Substitutions in a minibinder against an Arthrobacter YlxR domain-containing protein

The target was a YlxR domain-containing protein from Arthrobacter, modelled with this sequence: MAKKVIAAQIVDAQGDAIEAGQAVRTCIGCRKSGARIQLVRLVRSTNNSGEMEALVDVRRRMPGRGAWLHPSEECWKLAIKRRAIGRALPGVANTGDVEAFAQNGLPHLASHVIRT

The starting design was an 80-residue minibinder: SNEEELRARRRYVRPFLRSARRLRRRIRRAMRSGINEEVLDKLYRMVRKLIRRMLDPDSEIDAFEDDLKVIARNFELAIA

Predicted starting complex, target first:
């Protein structure tokens, strides 16, 4: 007599019902996976001149297609050097915001806990 | 402007919100069967919370699709 196997409870890896924060993303710099909450989001946007650009979306509130990077200088250098931003966000011509953040914003972010 | 950002957010969220509201109706309908009551009640609460987040302009926007898919998958398992 086969008992009904209880399908896995509706839980995430921590045993909580599927409340957000458990999504996994691939870093476009190093190509390794990380929890969404541990990565910095880039988003494709159109500026006032009609140019498509990549913007850093620290608070993850900007609508649009996303790309993800570990908050480390190494991953950001890899992404810029290998033009991974343009591959992940097709049509982006301007990565100035990302480059500026790598230089000025990333050191500050790396010293803080990124939370959901 | 802030109004333009809110409009863009609402436009982006709209298809997810439509899907979430449909899923909520399906779950509520299924709850009448009496099968898997505890699981379906949890899923119902979860989709309601997700809808509240979708309507909250200060919430993070980038996990709605993932969260919706997990609720939907568990719902299909619960009614299989």
């Amino acid at each position: 007599m086969a008992k009904k196997v209880i399908a896995a409870q509706i839980v995430d890896a921590q045993g909580d019902a599927i409340e957000a924060g458990q999504a996994v993303r691939t870093c476009i710099g190093c190509r390794k996976s990380g929890a969404r909450i541990q990565l910095v989001r880039l988003v494709r946007s159109t500026n006032n001149s009609g140019e498509m650009e990549a913007l850093v979306d620290v608070r993850r509130r900007m609508p649009g297609r996303g790309a993800w990077l570990h908050p480390s200088e190494e991953c950001w250098k890899l992404a810029i050097k290998r033009r991974a931003i343009g591959r992940a966000l097709p049509g982006v011509a301007n990565t100035g915001d990302v480059e500026a953040f790598a230089q000025n914003g990333l050191p500050h972010l790396a010293s803080h806990v990124i939370r959901t | 402007s802030n109004e333009e950002e809110l409009r863009a957010r609402r436009r982006y969220v709209r298809p997810f919100l439509r899907s979430a509201r449909r899923l909520r109706r399906r779950i509520r309908r299924a709850m009448r069967s009496g099968i898997n009551e505890e699981v379906l009640d949890k899923l119902y609460r979860m989709v309601r919370k997700l809808i509240r987040r979708m309507l909250d302009p200060d919430s993070e926007i980038d996990a709605f699709e993932d969260d919706l898919k997990v609720i939907a998958r568990n719902f299909e398992l619960a009614i299989a």

All structures and binding outcomes described here were predicted by computer, and none was measured.

The first variant carried p.Ala8Trp in helix 1 of the binder, where alanine only grazed the target's Pro63. The modelled interaction became much weaker, and the starting design remained the incumbent, the best design so far and the basis for the next variant. The tryptophan variant could not be placed reliably on the target. A small residue at the edge of an interface may leave little spare room, and the bulky indole probably did not fit.

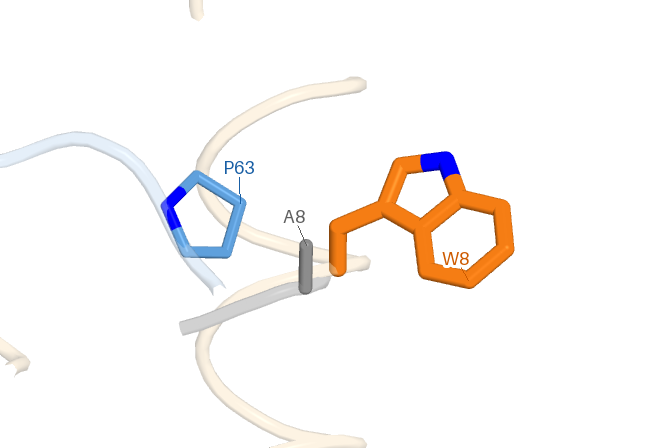
Close-up of p.Ala8Trp beside target Pro63, with the old side chain in gray, the new one in orange and the target in blue. The close-ups each come from a single predicted structure, whose polar contacts are dashed; the text counts only contacts that most of the models share.

In helix 3, p.Asp66Trp replaced an aspartate that rested against the target's Ala23 and formed a salt bridge with its Arg25. The predicted loss was large. No dependable binding arrangement emerged, but tryptophan cannot supply the negative charge that paired with the arginine, which was a likely cause.

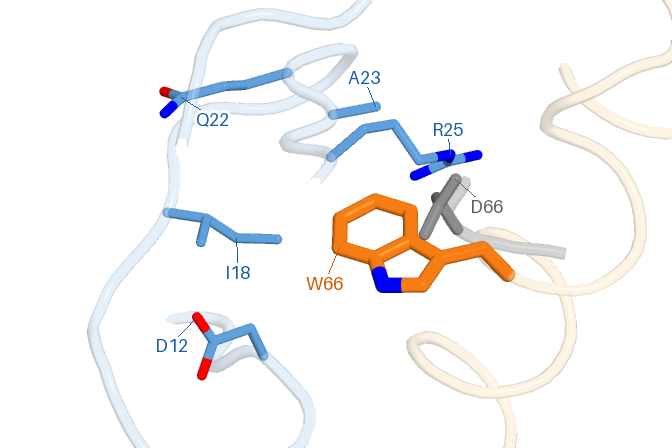
The p.Asp66Trp site with target Asp12, Ile18, Gln22, Ala23 and Arg25.

The substitution p.Phe64Tyr added a hydroxyl group to a helix 3 residue that had no consistent contact with the target. This variant came out behind in the prediction. Its placement was uncertain, and interface contacts did not explain the result. If the ring belonged to the binder's own core, a polar group might have disturbed the packing there.

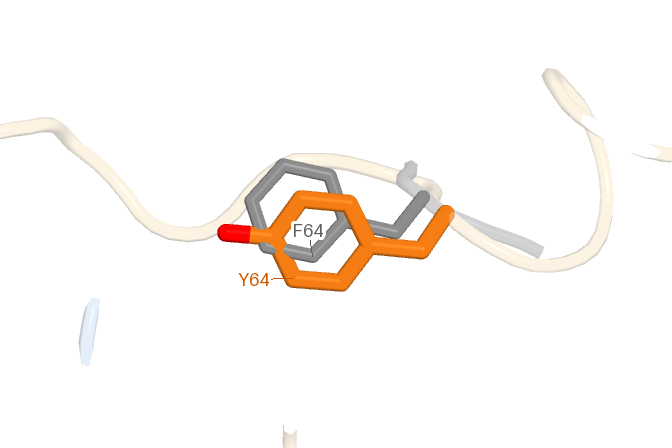
The p.Phe64Tyr variant laid onto the incumbent's pose, with no target residue near enough to draw.

In the loop before helix 3, p.Asp58Tyr replaced the binder's salt-bridge partner for target Arg61. The modelled interaction weakened, and the complex was too uncertain to show new contacts. Tyrosine can stack against arginine, but here a neutral ring apparently could not stand in for the charge pair.

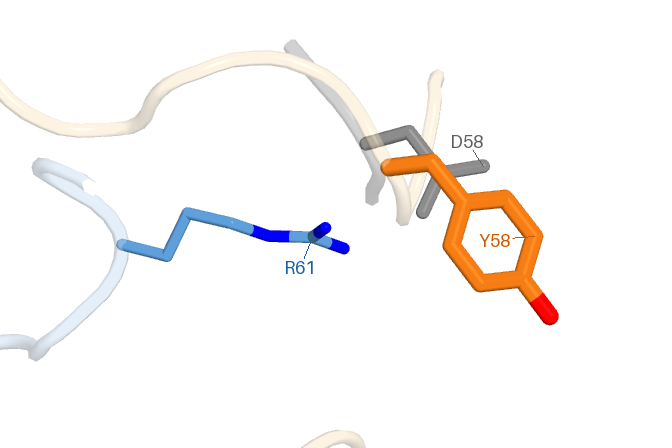
View of p.Asp58Tyr next to target Arg61.

Further along helix 3, p.Asn74Phe changed an asparagine that lay against the target's Ile10. The result was a predicted loss, with no trustworthy position for the binder. A hydrophobic neighbor does not guarantee room for an aromatic ring, and the smaller, polar amide may have suited this spot better.

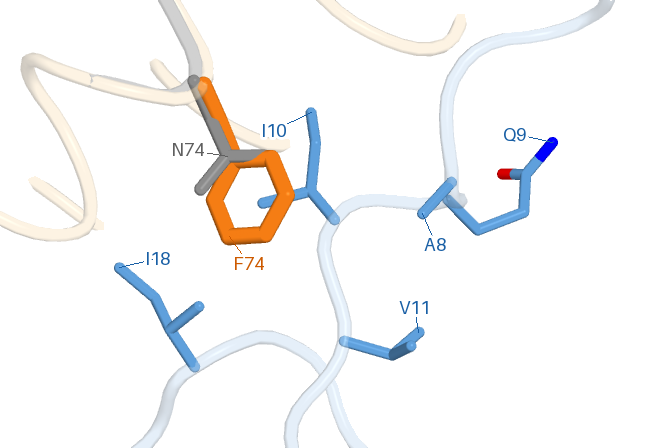
The p.Asn74Phe variant laid onto the incumbent's pose, near target Ala8, Gln9, Ile10, Val11 and Ile18.

With p.Asp66Gly, the binder's aspartate that met target Ala23 and Arg25 gave way to a residue without a side chain. The variant fell far behind in the prediction and had no well-defined binding mode. Glycine can also destabilize a helix, but since both the largest and the smallest residue fared badly here, the missing carboxylate was the simplest shared explanation.

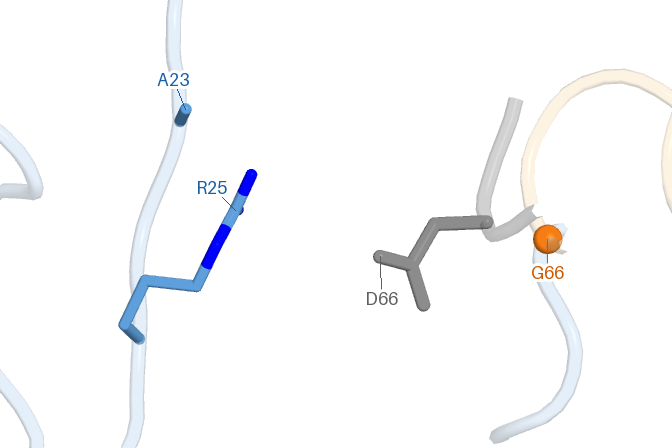
The p.Asp66Gly site with target Ala23 and Arg25.

The next variant, p.Asn36Leu, altered the binder loop leading into helix 2, where asparagine only brushed the target's Lys4. A large predicted loss followed, and the binder's location became unclear. So faint a contact did not account for the effect. Asparagine often stabilizes turns and the starts of helices, so leucine may have upset the local backbone.

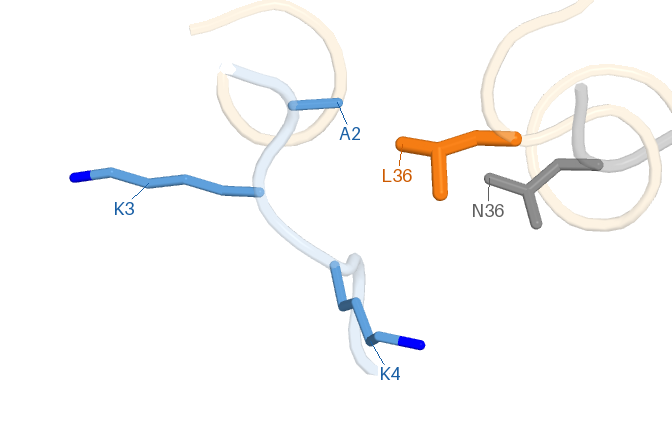
Close-up of p.Asn36Leu with target Ala2, Lys3 and Lys4.

The substitution p.Asp62Trp lay in the loop before helix 3. The binder's aspartate sat among target Arg36, Arg41 and Arg60, forming a salt bridge with Arg36, while its backbone hydrogen-bonded to target Arg25. The modelled interaction was far weaker, and no credible complex formed. This arginine cluster probably favored a compact, negatively charged group.

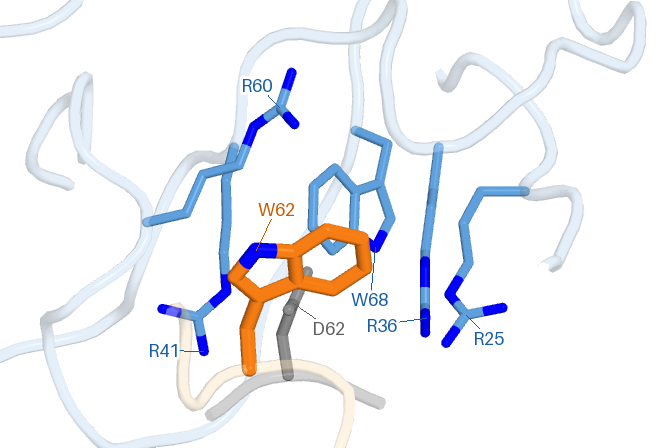
The p.Asp62Trp site among target Arg25, Arg36, Arg41, Arg60 and Trp68.

One position earlier, p.Ile61Thr changed a residue whose side chain leaned on target Arg61 and Pro63 and whose backbone hydrogen-bonded to that of target Arg60. It came out far behind in the prediction, without a reliable placement. Threonine branches like isoleucine but is shorter and polar, so it likely offered too little hydrophobic surface.

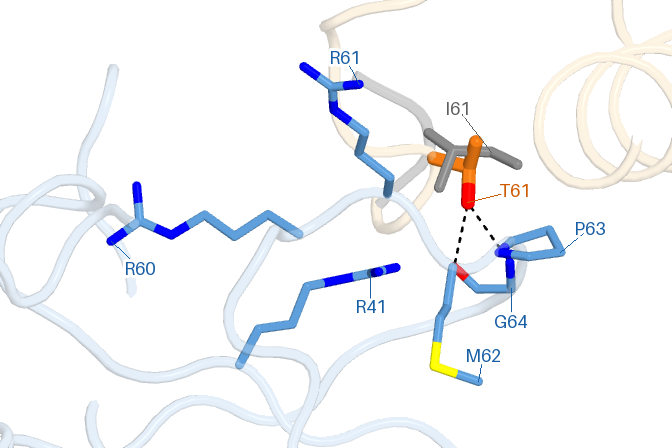
View of p.Ile61Thr with target Arg41 and the stretch from Arg60 to Gly64.

At the same position, p.Ile61Arg put a long, charged side chain where isoleucine had met target Arg61 and Pro63. The predicted loss was again large, and new contacts could not be assigned. Repulsion from the target's arginines may have contributed, although both substitutions together suggested a need for nonpolar packing.

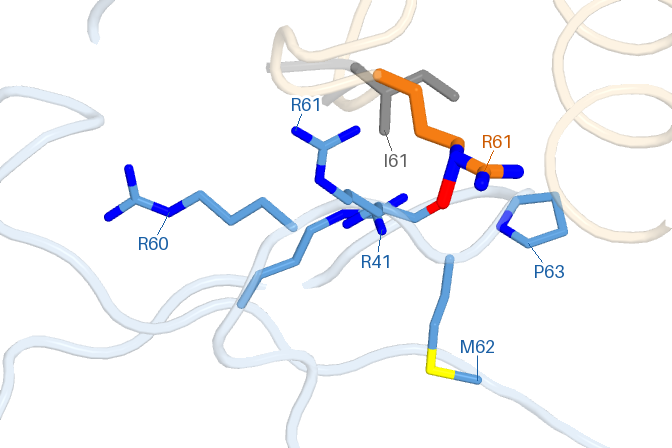
View of p.Ile61Arg with target Arg41, Arg60, Arg61, Met62 and Pro63.

Just before helix 3, p.Ala63Ser added a hydroxyl to an alanine that touched the target's Arg36. The modelled interaction grew stronger, and this variant became the incumbent. Serine still lay against Arg36. Elsewhere, binder Lys42 gained contact with target Ile10, while binder Met46 lost contact with target Ile18. No new hydrogen bond to the target explained the gain, but serine often caps the start of a helix and may have steadied the adjoining loop.

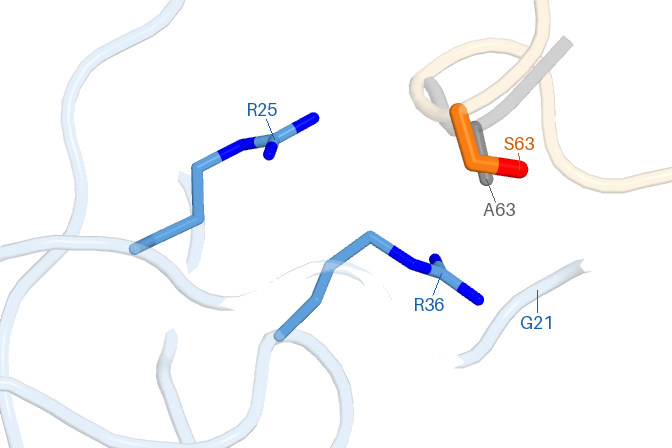
The p.Ala63Ser site with target Gly21, Arg25 and Arg36.

With Ser63 carried forward, p.Glu38Ile replaced a helix 2 glutamate that made no lasting contact with the target. The prediction was essentially unchanged, and the incumbent stayed. Isoleucine did not engage the target either, which probably explained why exchanging a charge for a hydrophobic group mattered so little.

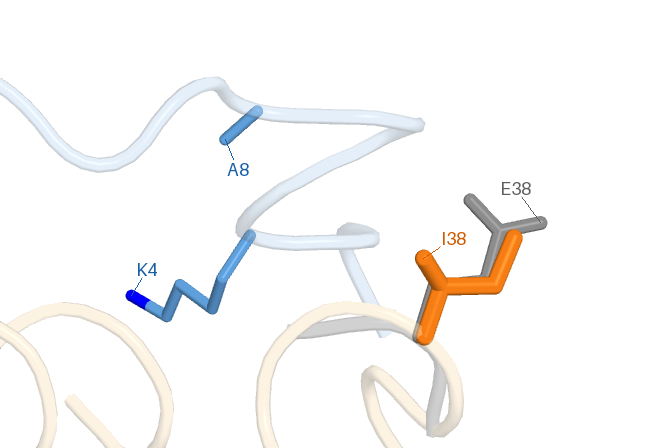
Close-up of p.Glu38Ile with target Lys4 and Ala8.

The substitution p.Asp62Ala shortened the loop aspartate, which in this incumbent touched target Trp68 as well as its earlier arginine partners. The modelled interaction weakened sharply, leaving no convincing bound arrangement. Alanine was unlikely to crowd the site, so the result pointed to the carboxylate itself and its salt bridge with target Arg36.

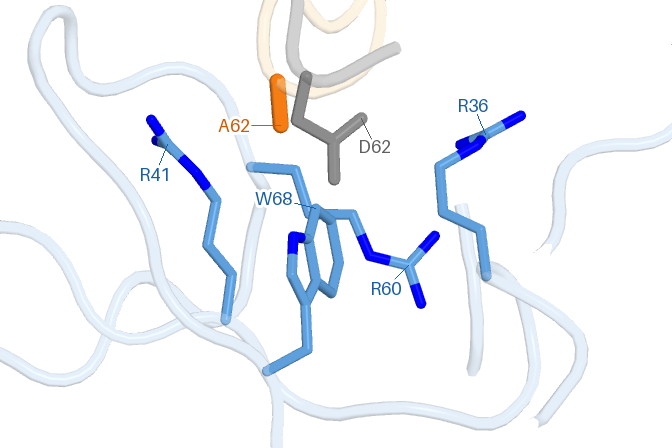
The p.Asp62Ala site among target Arg36, Arg41, Arg60 and Trp68.

Near the start of helix 1, p.Glu5Phe replaced a glutamate with no regular partner on the target. This variant came out ahead in the prediction and became the incumbent, now carrying both Phe5 and Ser63. The ring settled against target Arg61 and Pro63, and binder Arg9 gained a hydrogen bond to the backbone of that same Arg61. Proline rings and arginine side chains both make good surfaces for aromatic packing, so phenylalanine plausibly extended the interface and helped position its helix.

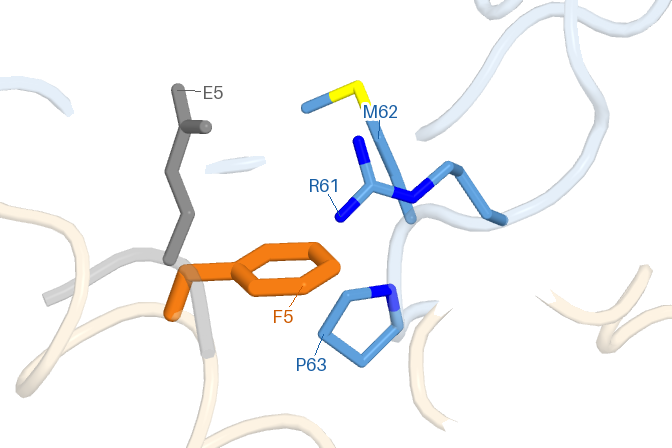
View of p.Glu5Phe with target Arg61, Met62 and Pro63.

One helical turn away, p.Arg9Glu reversed the charge of the residue that hydrogen-bonded to the backbone of target Arg61. It brought a large predicted loss, and the binder could not be positioned with certainty. Glutamate cannot donate a hydrogen bond to a backbone carbonyl, and that local requirement may have outweighed any attraction to the target's positive charges.

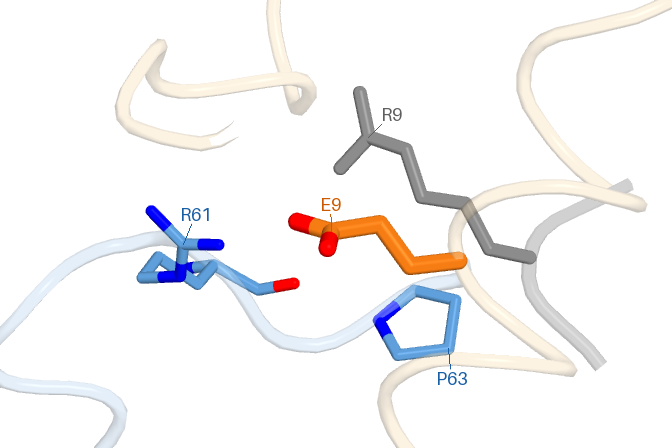
The p.Arg9Glu site beside target Arg61 and Pro63.

Late in helix 3, p.Arg73Pro replaced an arginine that rested on the target's Ala13. The variant ran about level with the incumbent in the prediction and was not kept. Proline made no persistent contact with the target, suggesting that the arginine's contact was dispensable. Proline usually disrupts helices, but any distortion this near the chain's end may have spared the main interface.

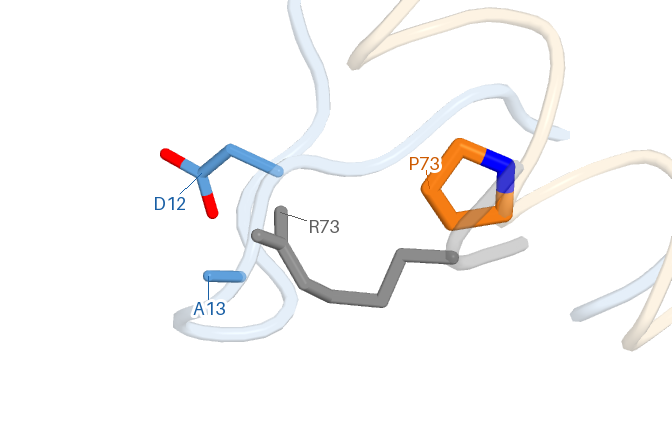
Close-up of p.Arg73Pro with target Asp12 and Ala13.

The substitution p.Arg73Glu placed a negative charge where the same arginine had touched target Ala13. There was no appreciable predicted gain or loss, so Arg73 was retained. Glutamate found no stable partner on the target, the binder shifted, and its Lys42 picked up a contact with target Val11. Like proline, glutamate suggested that this position contributed little.

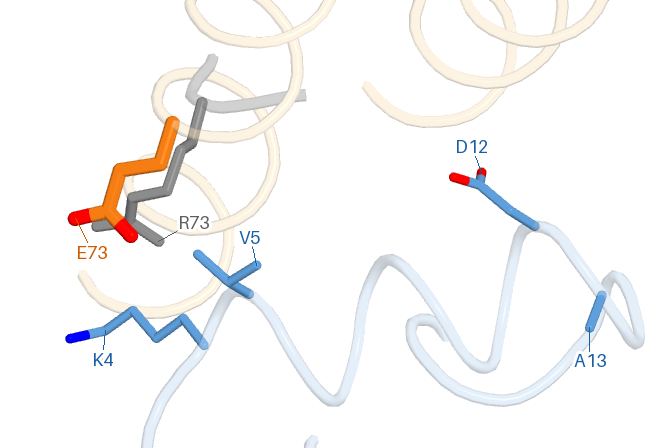
Close-up of p.Arg73Glu with target Lys4, Val5, Asp12 and Ala13.

On the incumbent carrying Phe5 and Ser63, p.Asp62Trp was tried again. Here the aspartate kept its contacts with target Arg25, Arg36, Arg41 and Arg60, and both touched and hydrogen-bonded to target Trp68. The variant trailed far behind in the prediction, with no secure placement. The substitutions elsewhere apparently could not compensate for removing this carboxylate.

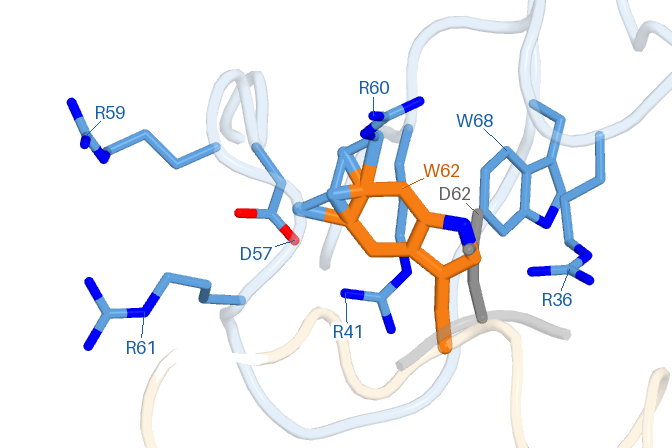
The p.Asp62Trp site with surrounding target residues, including Arg36, Arg41, Arg60 and Trp68.

The best design overall was p.Glu5Phe + p.Ala63Ser, which came out far ahead of the starting design in the prediction and had a confidently modelled interface. Its sequence was: SNEEFLRARRRYVRPFLRSARRLRRRIRRAMRSGINEEVLDKLYRMVRKLIRRMLDPDSEIDSFEDDLKVIARNFELAIA

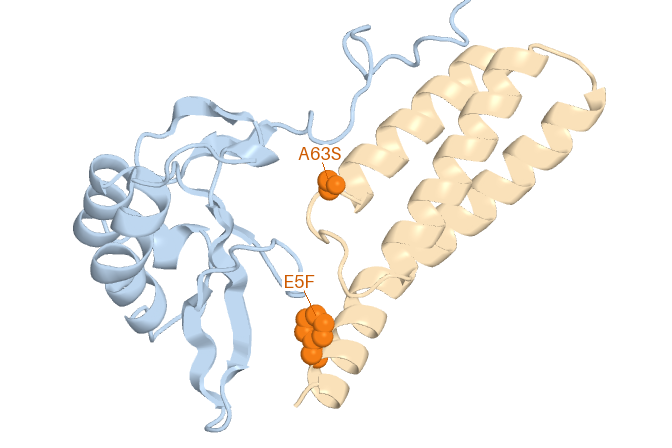
The whole final complex, with the target in pale blue, the binder in pale orange and the side chains of p.Glu5Phe + p.Ala63Ser as orange spheres.

Against this target, the predictions favored an acidic binder loop facing an arginine-rich surface. Binder Asp62 sat among target Arg36, Arg41, Arg60 and Trp68, and tolerated neither alanine nor tryptophan. On either side, binder Asp58 and Asp66 paired with target Arg61 and Arg25, respectively, and both appeared to need their charge. Binder Glu60 bridged to target Arg36 and Arg60, though it was never varied. At binder position 63, serine was preferred to alanine.

Around the target's Pro63, the predictions favored nonpolar packing from isoleucine at binder position 61 and an aromatic ring at position 5, with binder Arg9 donating a hydrogen bond to the nearby target backbone. The binder's untested Tyr12 also covered this patch. Binder Lys42, Leu43, Met46 and Asn74 gathered around target Ile10, and Asn74 hydrogen-bonded to the backbone of target Val11. Binder positions 38 and 73 were indifferent to the substitutions tried.

The predictions argued against removing the interface aspartates, making binder position 61 polar or charged, reversing the charge at position 9, or adding bulky rings at positions 8 and 74. They also favored keeping binder Asn36 and Phe64, which had little or no contact with the target but may have helped hold the binder in shape.